# Changing a minibinder against a probable chorismate pyruvate-lyase

The target is a probable chorismate pyruvate-lyase from a Gammaproteobacteria bacterium. Its site combines a helix and adjoining loop, running from R66 to V75, with strand residues such as D138, R150, L152 and Y154 and the loops nearby.

Target sequence: MNKLTPDIADSSNRWLPLSQSSLSASSEWWDWVTDPGSLTSRLKEKSVGDFQVEVVDERWLSNLPRDLRVLFGPVADNHRFWSRKVVLSGRGEPWIQAHTILPEHSLESPLREVMELSKKPLGEFLFNHPELIRSEMDVTPVGSDTWARRSLFYLFSKPVLVAEFFLPSLLGKI

Starting binder, 72 residues: MSAEERGRALLERREDRFSPLRGAIEYFVPNIYDEEELRAWAERIAEAKGLDLEEVILILKAIREEKRRERR

The predicted pose of the binder on its target:
């Protein structure tokens, strides 16, 4: 059972590198979780022209859990973090809940555009840059029946943390 | 045993505690030349993971030396 707006920092998450996770190659989630390409492009194709991005929340965070904060490198203790949560939907169904976090010092041009995306999908922005570097993927089970993945992206030498929480309707489940 | 060898041995024993961080460490440490900056980040990691600070420093330095050698 999925929560409506999951959070990377939720204490129930068990983030592990994919190679150390319990996610099996035989899992029905495997192809989605391990897809190295743009999920946005794949979802647009699946939607057959009915793809929507709903912005659920955008805010500054003054705190992050210590185990999350350390992922952003040697940043100063008093930095704020920009948080963006969206739901990616197709054909009237919510398919992926995405959460993006980046430190304030990453919000220089051109990455400042992340704050101005509105209903534009973040994946289109990131994957249009050939210099994009992506960390190895971490994954976590979510509840009893789905998964999430996360990666650090590095663009212009600045980190961006992105997680996708897959929803049952992506696989046609009720 | 050298400091680097000690750091690698510690990493092997602590790998499950470091695994979610490994990629970030590999990305950032080769470009950290200020030892005070390295120590500050190690302090945050040690606190976040419940690890000994000096062990974390040795681990970060071992990874830094490994990644710097991989650059050609």
């Amino acid at each position: 059972m999925n929560k409506l707006t999951p959070d990377i920092a939720d204490s129930s998450n068990r983030w592990l590198p994919l190679s150390q996770s319990s996610l099996s190659a035989s899992s029905e989630w495997w192809d989605w979780v391990t897809d190295p390409g743009s999920l946005t492009s794949r979802l647009k194709e699946k939607s057959v022209g009915d793809f929507q991005v709903e912005v659920v929340d955008e805010r500054w965070l003054s705190n992050l859990p210590r185990d999350l904060r350390v992922l952003f490198g040697p940043v100063a203790d008093n930095h704020r973090f920009w948080s963006r949560k969206v739901v990616l939907s197709g054909r009237g169904e919510p398919w992926i809940q995405a959460h993006t976090i980046l430190p304030e010092h990453s919000l220089e041009s051109p990455l400042r555009e992340v704050m101005e995306l509105s209903k534009k999908p973040l994946g289109e922005f990131l994957f249009n840059h050939p210099e994009l570097i992506r960390s190895e993927m971490d994954v976590t089970p979510v509840g009893s029946d789905t998964w999430a993945r996360r990666s650090l992206f590095y663009l212009f030498s600045k980190p961006v943390l992105v997680a996708e929480f897959f929803l049952p309707s992506l696989l046609g489940k009720i | 045993m050298s400091a680097e060898e000690r750091g690698r041995a510690l990493l092997e024993r602590r790998e499950d505690r470091f695994s979610p961080l490994r990629g970030a460490i590999e990305y950032f440490v080769p470009n950290i030349y200020d030892e005070e900056e390295l120590r500050a980040w190690a302090e945050r990691i040690a606190e976040a993971k419940g690890l000994d600070l000096e062990e974390v420093i040795l681990i970060l330095k071992a990874i830094r030396e490994e990644k710097r050698r991989e650059r050609r």

All structures and binding outcomes here are computed estimates, and none has been measured. Each candidate makes changes to the incumbent, the best binder so far, and is compared with it.

## 1. Candidate E15D

Does E15D leave binding intact?

Prediction: Yes, essentially untouched. E15, in the binder's first helix, only grazes target Q20, and the shorter aspartate has no lasting contact. Binder S19 also loses its hydrogen bond to Q20, so neither contact seems important. The incumbent stays.

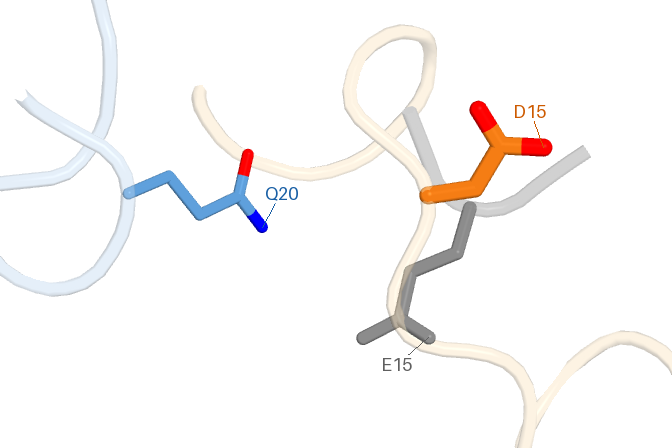
E15D beside target Q20, with the old side chain gray, the new one orange and target residues blue. Each close-up shows one of several predicted models, with close polar atoms joined by dashes; the text follows the consensus of the predictions, so the two can differ.

## 2. Candidate F28H/K61E

Classify the effect of F28H/K61E on binding as increased, decreased, or unchanged.

Prediction: Greatly decreased. In the binder's second helix, F28 lies against target F72, G73, Y154 and P159, while K61, in the fourth, has no stable target contact. The candidate yields no reliable bound arrangement and is dropped. Polar histidine may suit that hydrophobic patch poorly, but the charge reversal at 61 could also contribute.

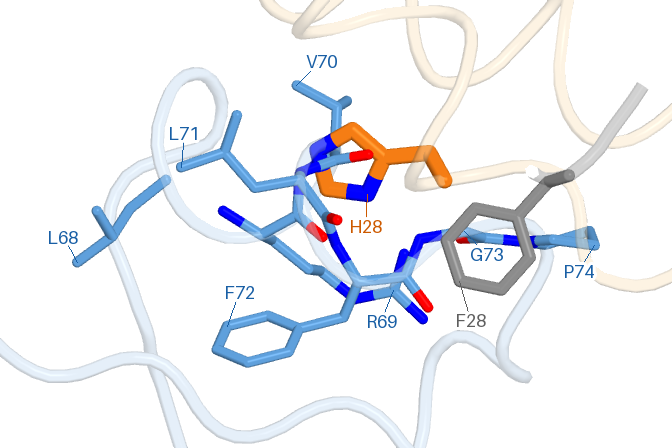
F28H, laid onto the earlier design's pose, near target L71, F72, G73 and P74.

## 3. Candidate F28L

Is F28L a neutral change as far as binding goes?

Prediction: Yes, neutral. Leucine keeps target F72 and Y154 but gives up G73 and P159. Meanwhile binder Y27, I32 and R44 gain contact with target I133, P74 and A76, respectively, which may compensate. An aromatic ring appears dispensable here. The incumbent stays.

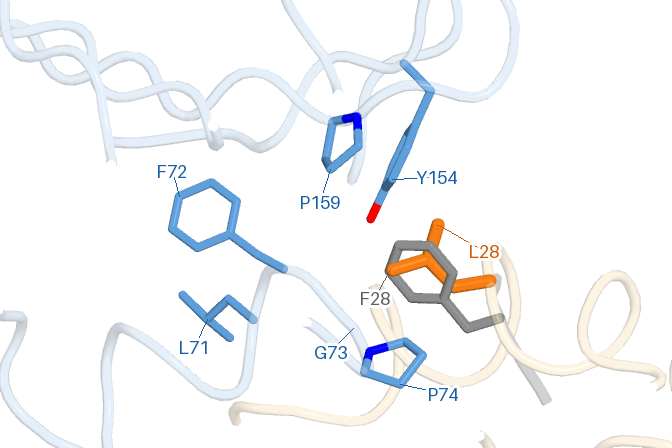
F28L among target F72, G73, Y154 and P159.

## 4. Candidate L21Y

Does L21Y leave binding intact?

Prediction: No, it impairs binding. L21, in the binder's second helix, rests on target V70 and L71. Tyrosine keeps both and also reaches D67, so lost contacts are not the explanation. Its larger, more polar ring may fit this aliphatic surface less well. Leucine is retained.

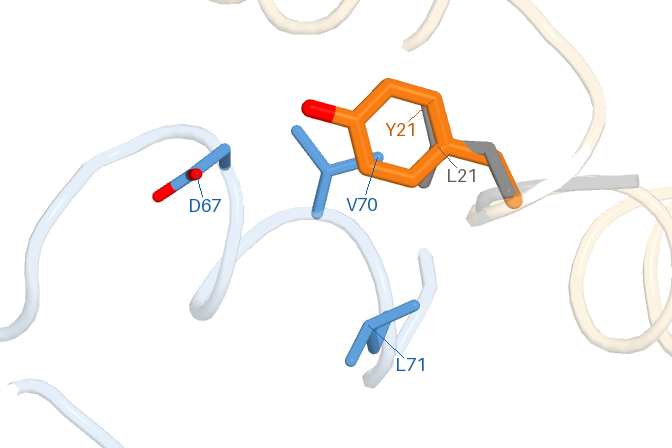
L21Y against target D67, V70 and L71.

## 5. Candidate R44Q

Classify the effect of R44Q on binding as increased, decreased, or unchanged.

Prediction: Increased. R44, in the binder's third helix, hydrogen-bonds to the backbone of target V75 and forms a salt bridge with D77. Glutamine preserves the backbone bond and hydrogen-bonds to D77 instead. The contacts leave the gain unexplained, though a shorter, neutral side chain may be easier to settle against this loop. This candidate becomes the incumbent.

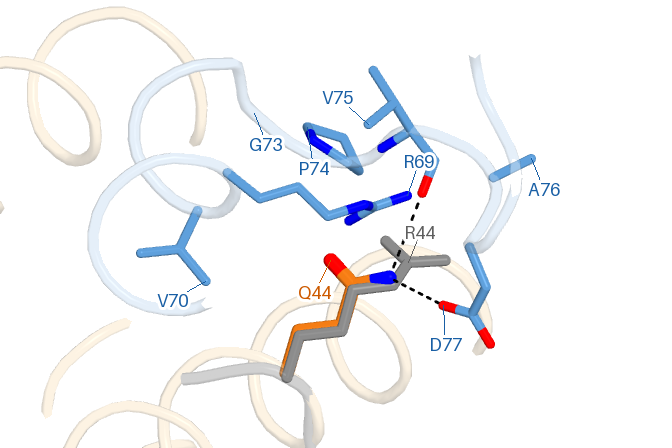
R44Q beside target P74, V75, A76 and D77.

## 6. Candidate Y27F

Is Y27F a neutral change for binding?

Prediction: Yes, neutral. At this position in the binder's second helix, either ring sits against target Y154 and S157, suggesting that the hydroxyl adds little. The incumbent keeps tyrosine.

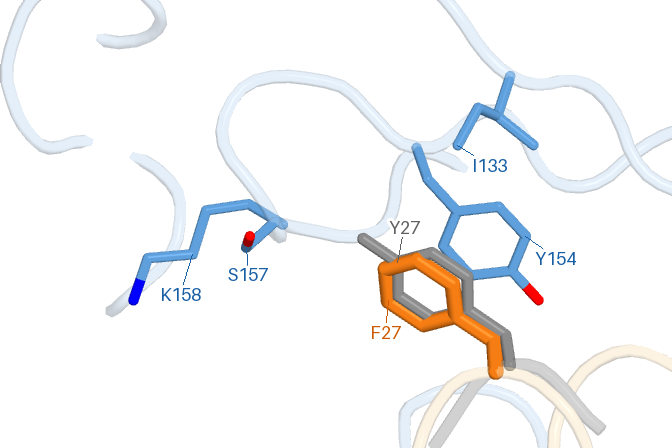
Y27F near target I133, Y154 and S157.

## 7. Candidate A24I

Does A24I leave binding intact?

Prediction: No, it impairs binding severely. A24, in the binder's second helix, touches target L71. With isoleucine, no trustworthy complex emerges. The likely reason is that a bulky, branched side chain cannot fit where a methyl group lets the helix lie close. Alanine is retained.

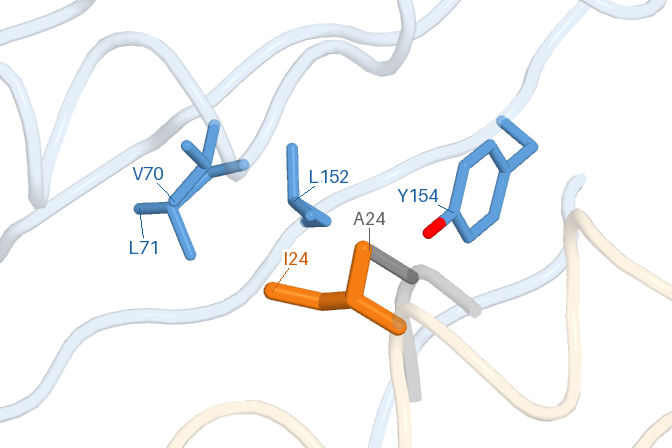
A24I amid target V70, L71, L152 and Y154.

## 8. Candidate E15R/F28M

Classify the effect of E15R/F28M on binding as increased, decreased, or unchanged.

Prediction: Essentially unchanged. Binder R15 only brushes target Q20, as glutamate does. Binder M28 holds target F72, G73 and Y154 but loses P159, while binder Y27 picks up target I133. Although the changes are not separated, the result fits a position 28 that accepts several hydrophobic shapes. Neither is carried forward.

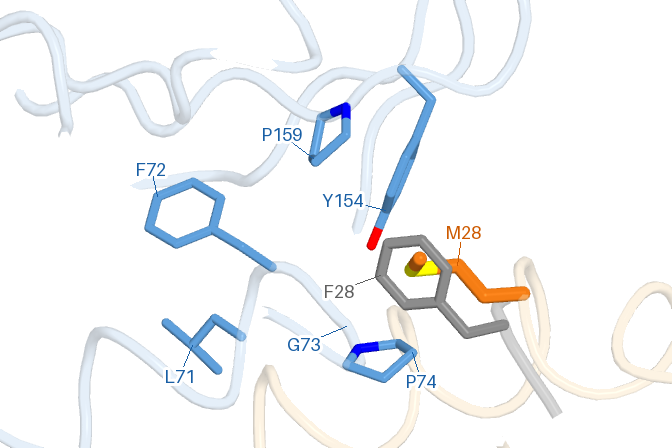
F28M among target F72, G73, Y154 and P159.

## 9. Candidate E47D

Is E47D a neutral change as far as binding goes?

Prediction: Yes, neutral. E47, in the binder's third helix, leans on target R66 and forms a salt bridge with it. Aspartate does both, perhaps because the long, flexible arginine can meet an acid of either length. The incumbent stays.

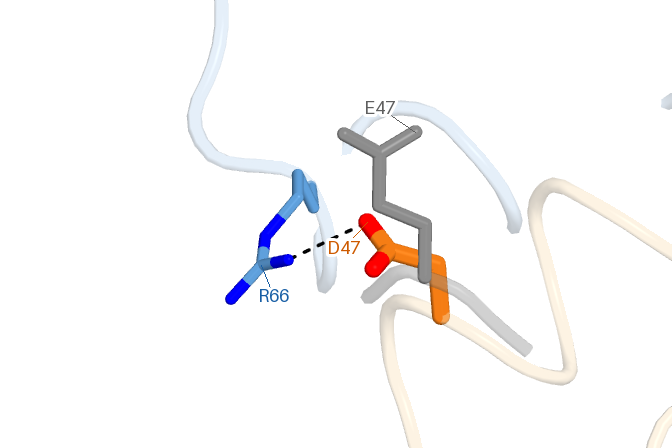
E47D next to target R66.

## 10. Candidate A24V

Does A24V leave binding intact?

Prediction: No, it impairs binding, though less than isoleucine does. Valine still touches target L71 and gains no new partner. The decline from alanine to valine to isoleucine suggests a tight space, and both replacements also favor helices less than alanine does. The change is discarded.

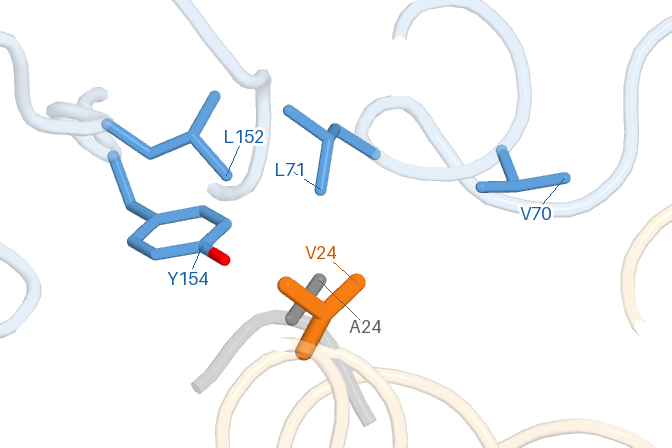
A24V amid target V70, L71, L152 and Y154.

## 11. Candidate P20L

Classify the effect of P20L on binding as increased, decreased, or unchanged.

Prediction: Greatly increased. P20, early in the binder's second helix, makes only glancing contact with target L71, D138 and R150. Leucine settles against these and reaches L152, while binder F18 gains contact with target D67. The longer hydrophobic side chain probably fills space between the target's helix and strands that proline leaves open. This is the new incumbent.

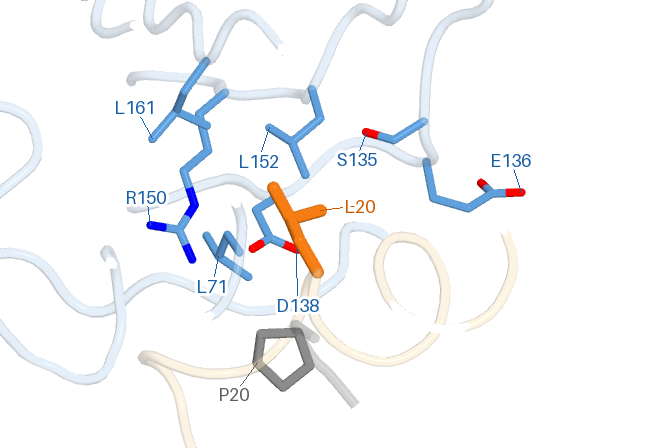
P20L among target L71, D138, R150 and L152.

## 12. Candidate S19G/F28L

Is S19G/F28L neutral as far as binding goes?

Prediction: No, it's beneficial. In the incumbent, binder loop residue S19 touches target P17 and hydrogen-bonds to D138, whereas glycine only skims them. Its neighbor L20 now reaches target M137 and forms a backbone hydrogen bond to D138. Binder L28 keeps target F72 and Y154 but loses G73 and P159. Binder Y27 gains target I133, and binder F18 leaves target D67.

Glycine's flexibility may let L20 seat more closely. F28L alone is predicted to be neutral, but in an earlier background, so neither change can take sole credit. Both enter the incumbent.

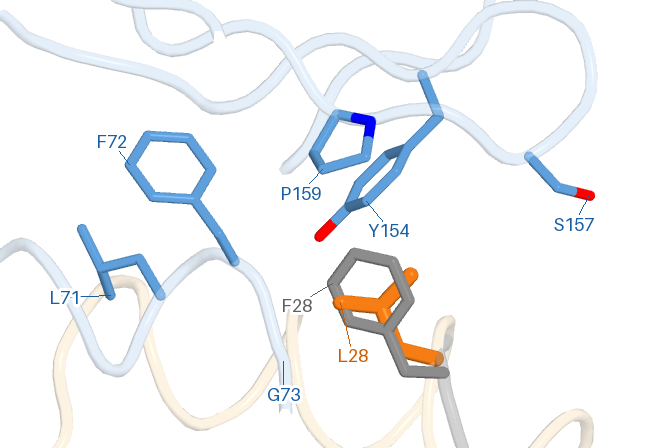
F28L near target F72, G73, Y154 and P159.

## 13. Candidate R14Y

Does R14Y leave binding intact?

Prediction: Yes, essentially untouched. Neither arginine nor tyrosine at this spot in the binder's first helix engages the target consistently, which probably explains the indifference. The incumbent stays.

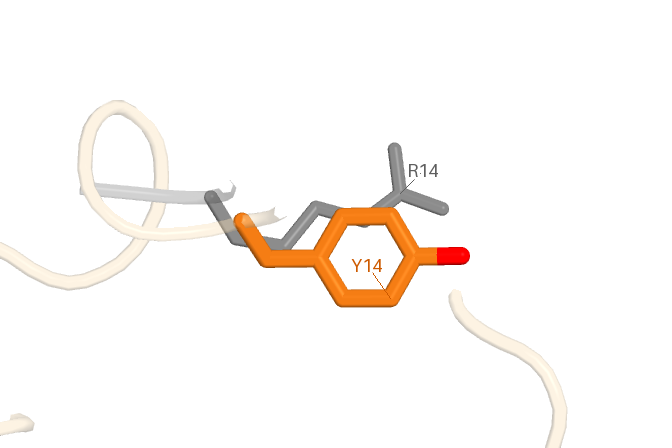
R14Y, with no target residue close enough to be drawn.

## 14. Candidate D16E/L20D

Classify the effect of D16E/L20D on binding as increased, decreased, or unchanged.

Prediction: Decreased. D16, in the binder's first helix, lightly touches target L16, P17 and Q20, and glutamate loses that contact. Binder L20 nestles against target L71, M137, D138 and R150 through L152. Aspartate gives up this packing and the backbone hydrogen bond, and although it forms a salt bridge with R150, it sits near the like-charged D138. Binder N31 gains a hydrogen bond to target S157.

Lost packing and repulsion at position 20 are plausible causes, but D16E is not tested separately. Both changes are dropped.

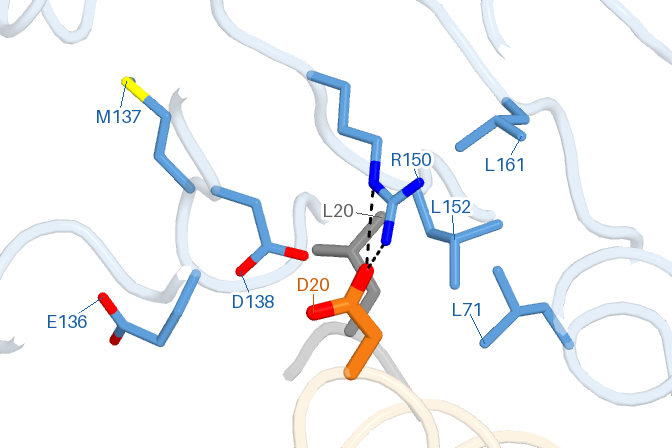
L20D among target L71, M137, D138, R150 and L152.

## 15. Candidate R22I

Is R22I a neutral change for binding?

Prediction: Yes, neutral. R22, in the binder's second helix, has only marginal contact with target E136, and isoleucine has none that persists. The opposite charges apparently contribute little. The incumbent stays.

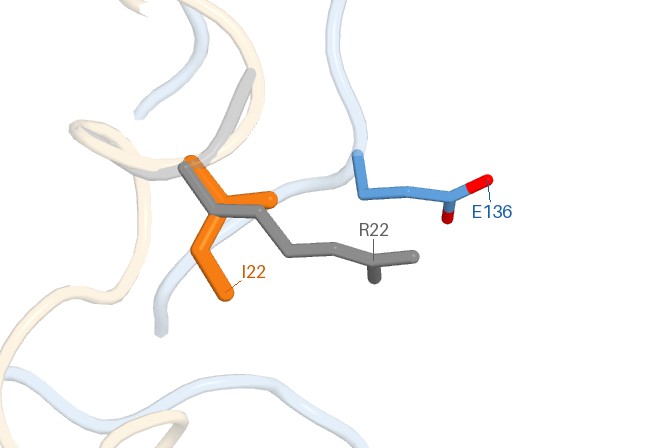
R22I near target E136.

## 16. Candidate L28P

Does L28P leave binding intact?

Prediction: No, it impairs binding severely. Proline loses leucine's hold on target F72 and Y154. Binder A24, Y27 and I32 also separate from target L71, S157 and P74, respectively, while binder V29 meets target P159 and binder P30 meets G73 and P74. Proline lacks the backbone NH needed for helical hydrogen bonding, so it probably distorts the second helix and shifts its neighbors. Leucine is retained.

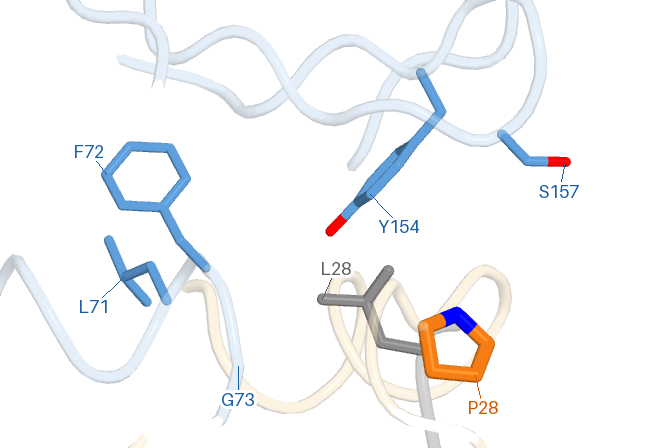
L28P near target L71, F72, G73 and Y154.

## The resulting design

The best design is candidate 12, carrying S19G/P20L/F28L/R44Q. Its modelled interface is confident, and it is predicted to bind far better than the start.

Final binder sequence: MSAEERGRALLERREDRFGLLRGAIEYLVPNIYDEEELRAWAEQIAEAKGLDLEEVILILKAIREEKRRERR

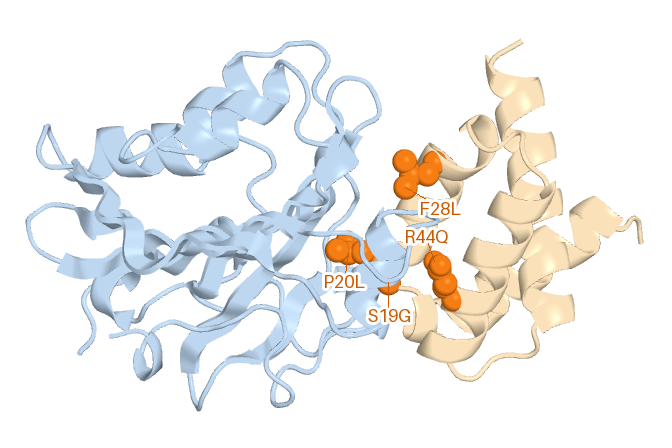
The whole final complex, with the target pale blue, the binder pale orange and side chains that differ from the start as orange spheres.

## What this target wants from a binder

The predictions favor a closely fitting hydrophobic face on the binder's second helix. Position 20 suits leucine, reaching between target L71 and the strands around D138 and L152. Position 21 prefers leucine to tyrosine against target V70 and L71, and position 24 favors a small alanine. Position 27 accepts either tyrosine or phenylalanine beside target Y154, while 28 takes leucine, phenylalanine or probably methionine against target F72 and Y154. Glycine at 19 is favored in combination with L28.

On the third helix, the predictions prefer glutamine to arginine at 44, bonded to the backbone of target V75, and accept either acid at 47 opposite target R66. Other modelled contacts are never varied: binder W41 hydrogen-bonds to the backbone of target V70 and covers G73 and P74, binder I32 and E37 touch P74, binder I45 and A48 touch V70, and binder K49 pairs with target D67.

The changes tried at binder positions 14, 15 and 22 offer little. The predictions argue against branched bulk at 24, tyrosine at 21 and proline at 20 or 28. Less certainly, since each comes paired with another change, they also disfavor aspartate at 20 and histidine at 28.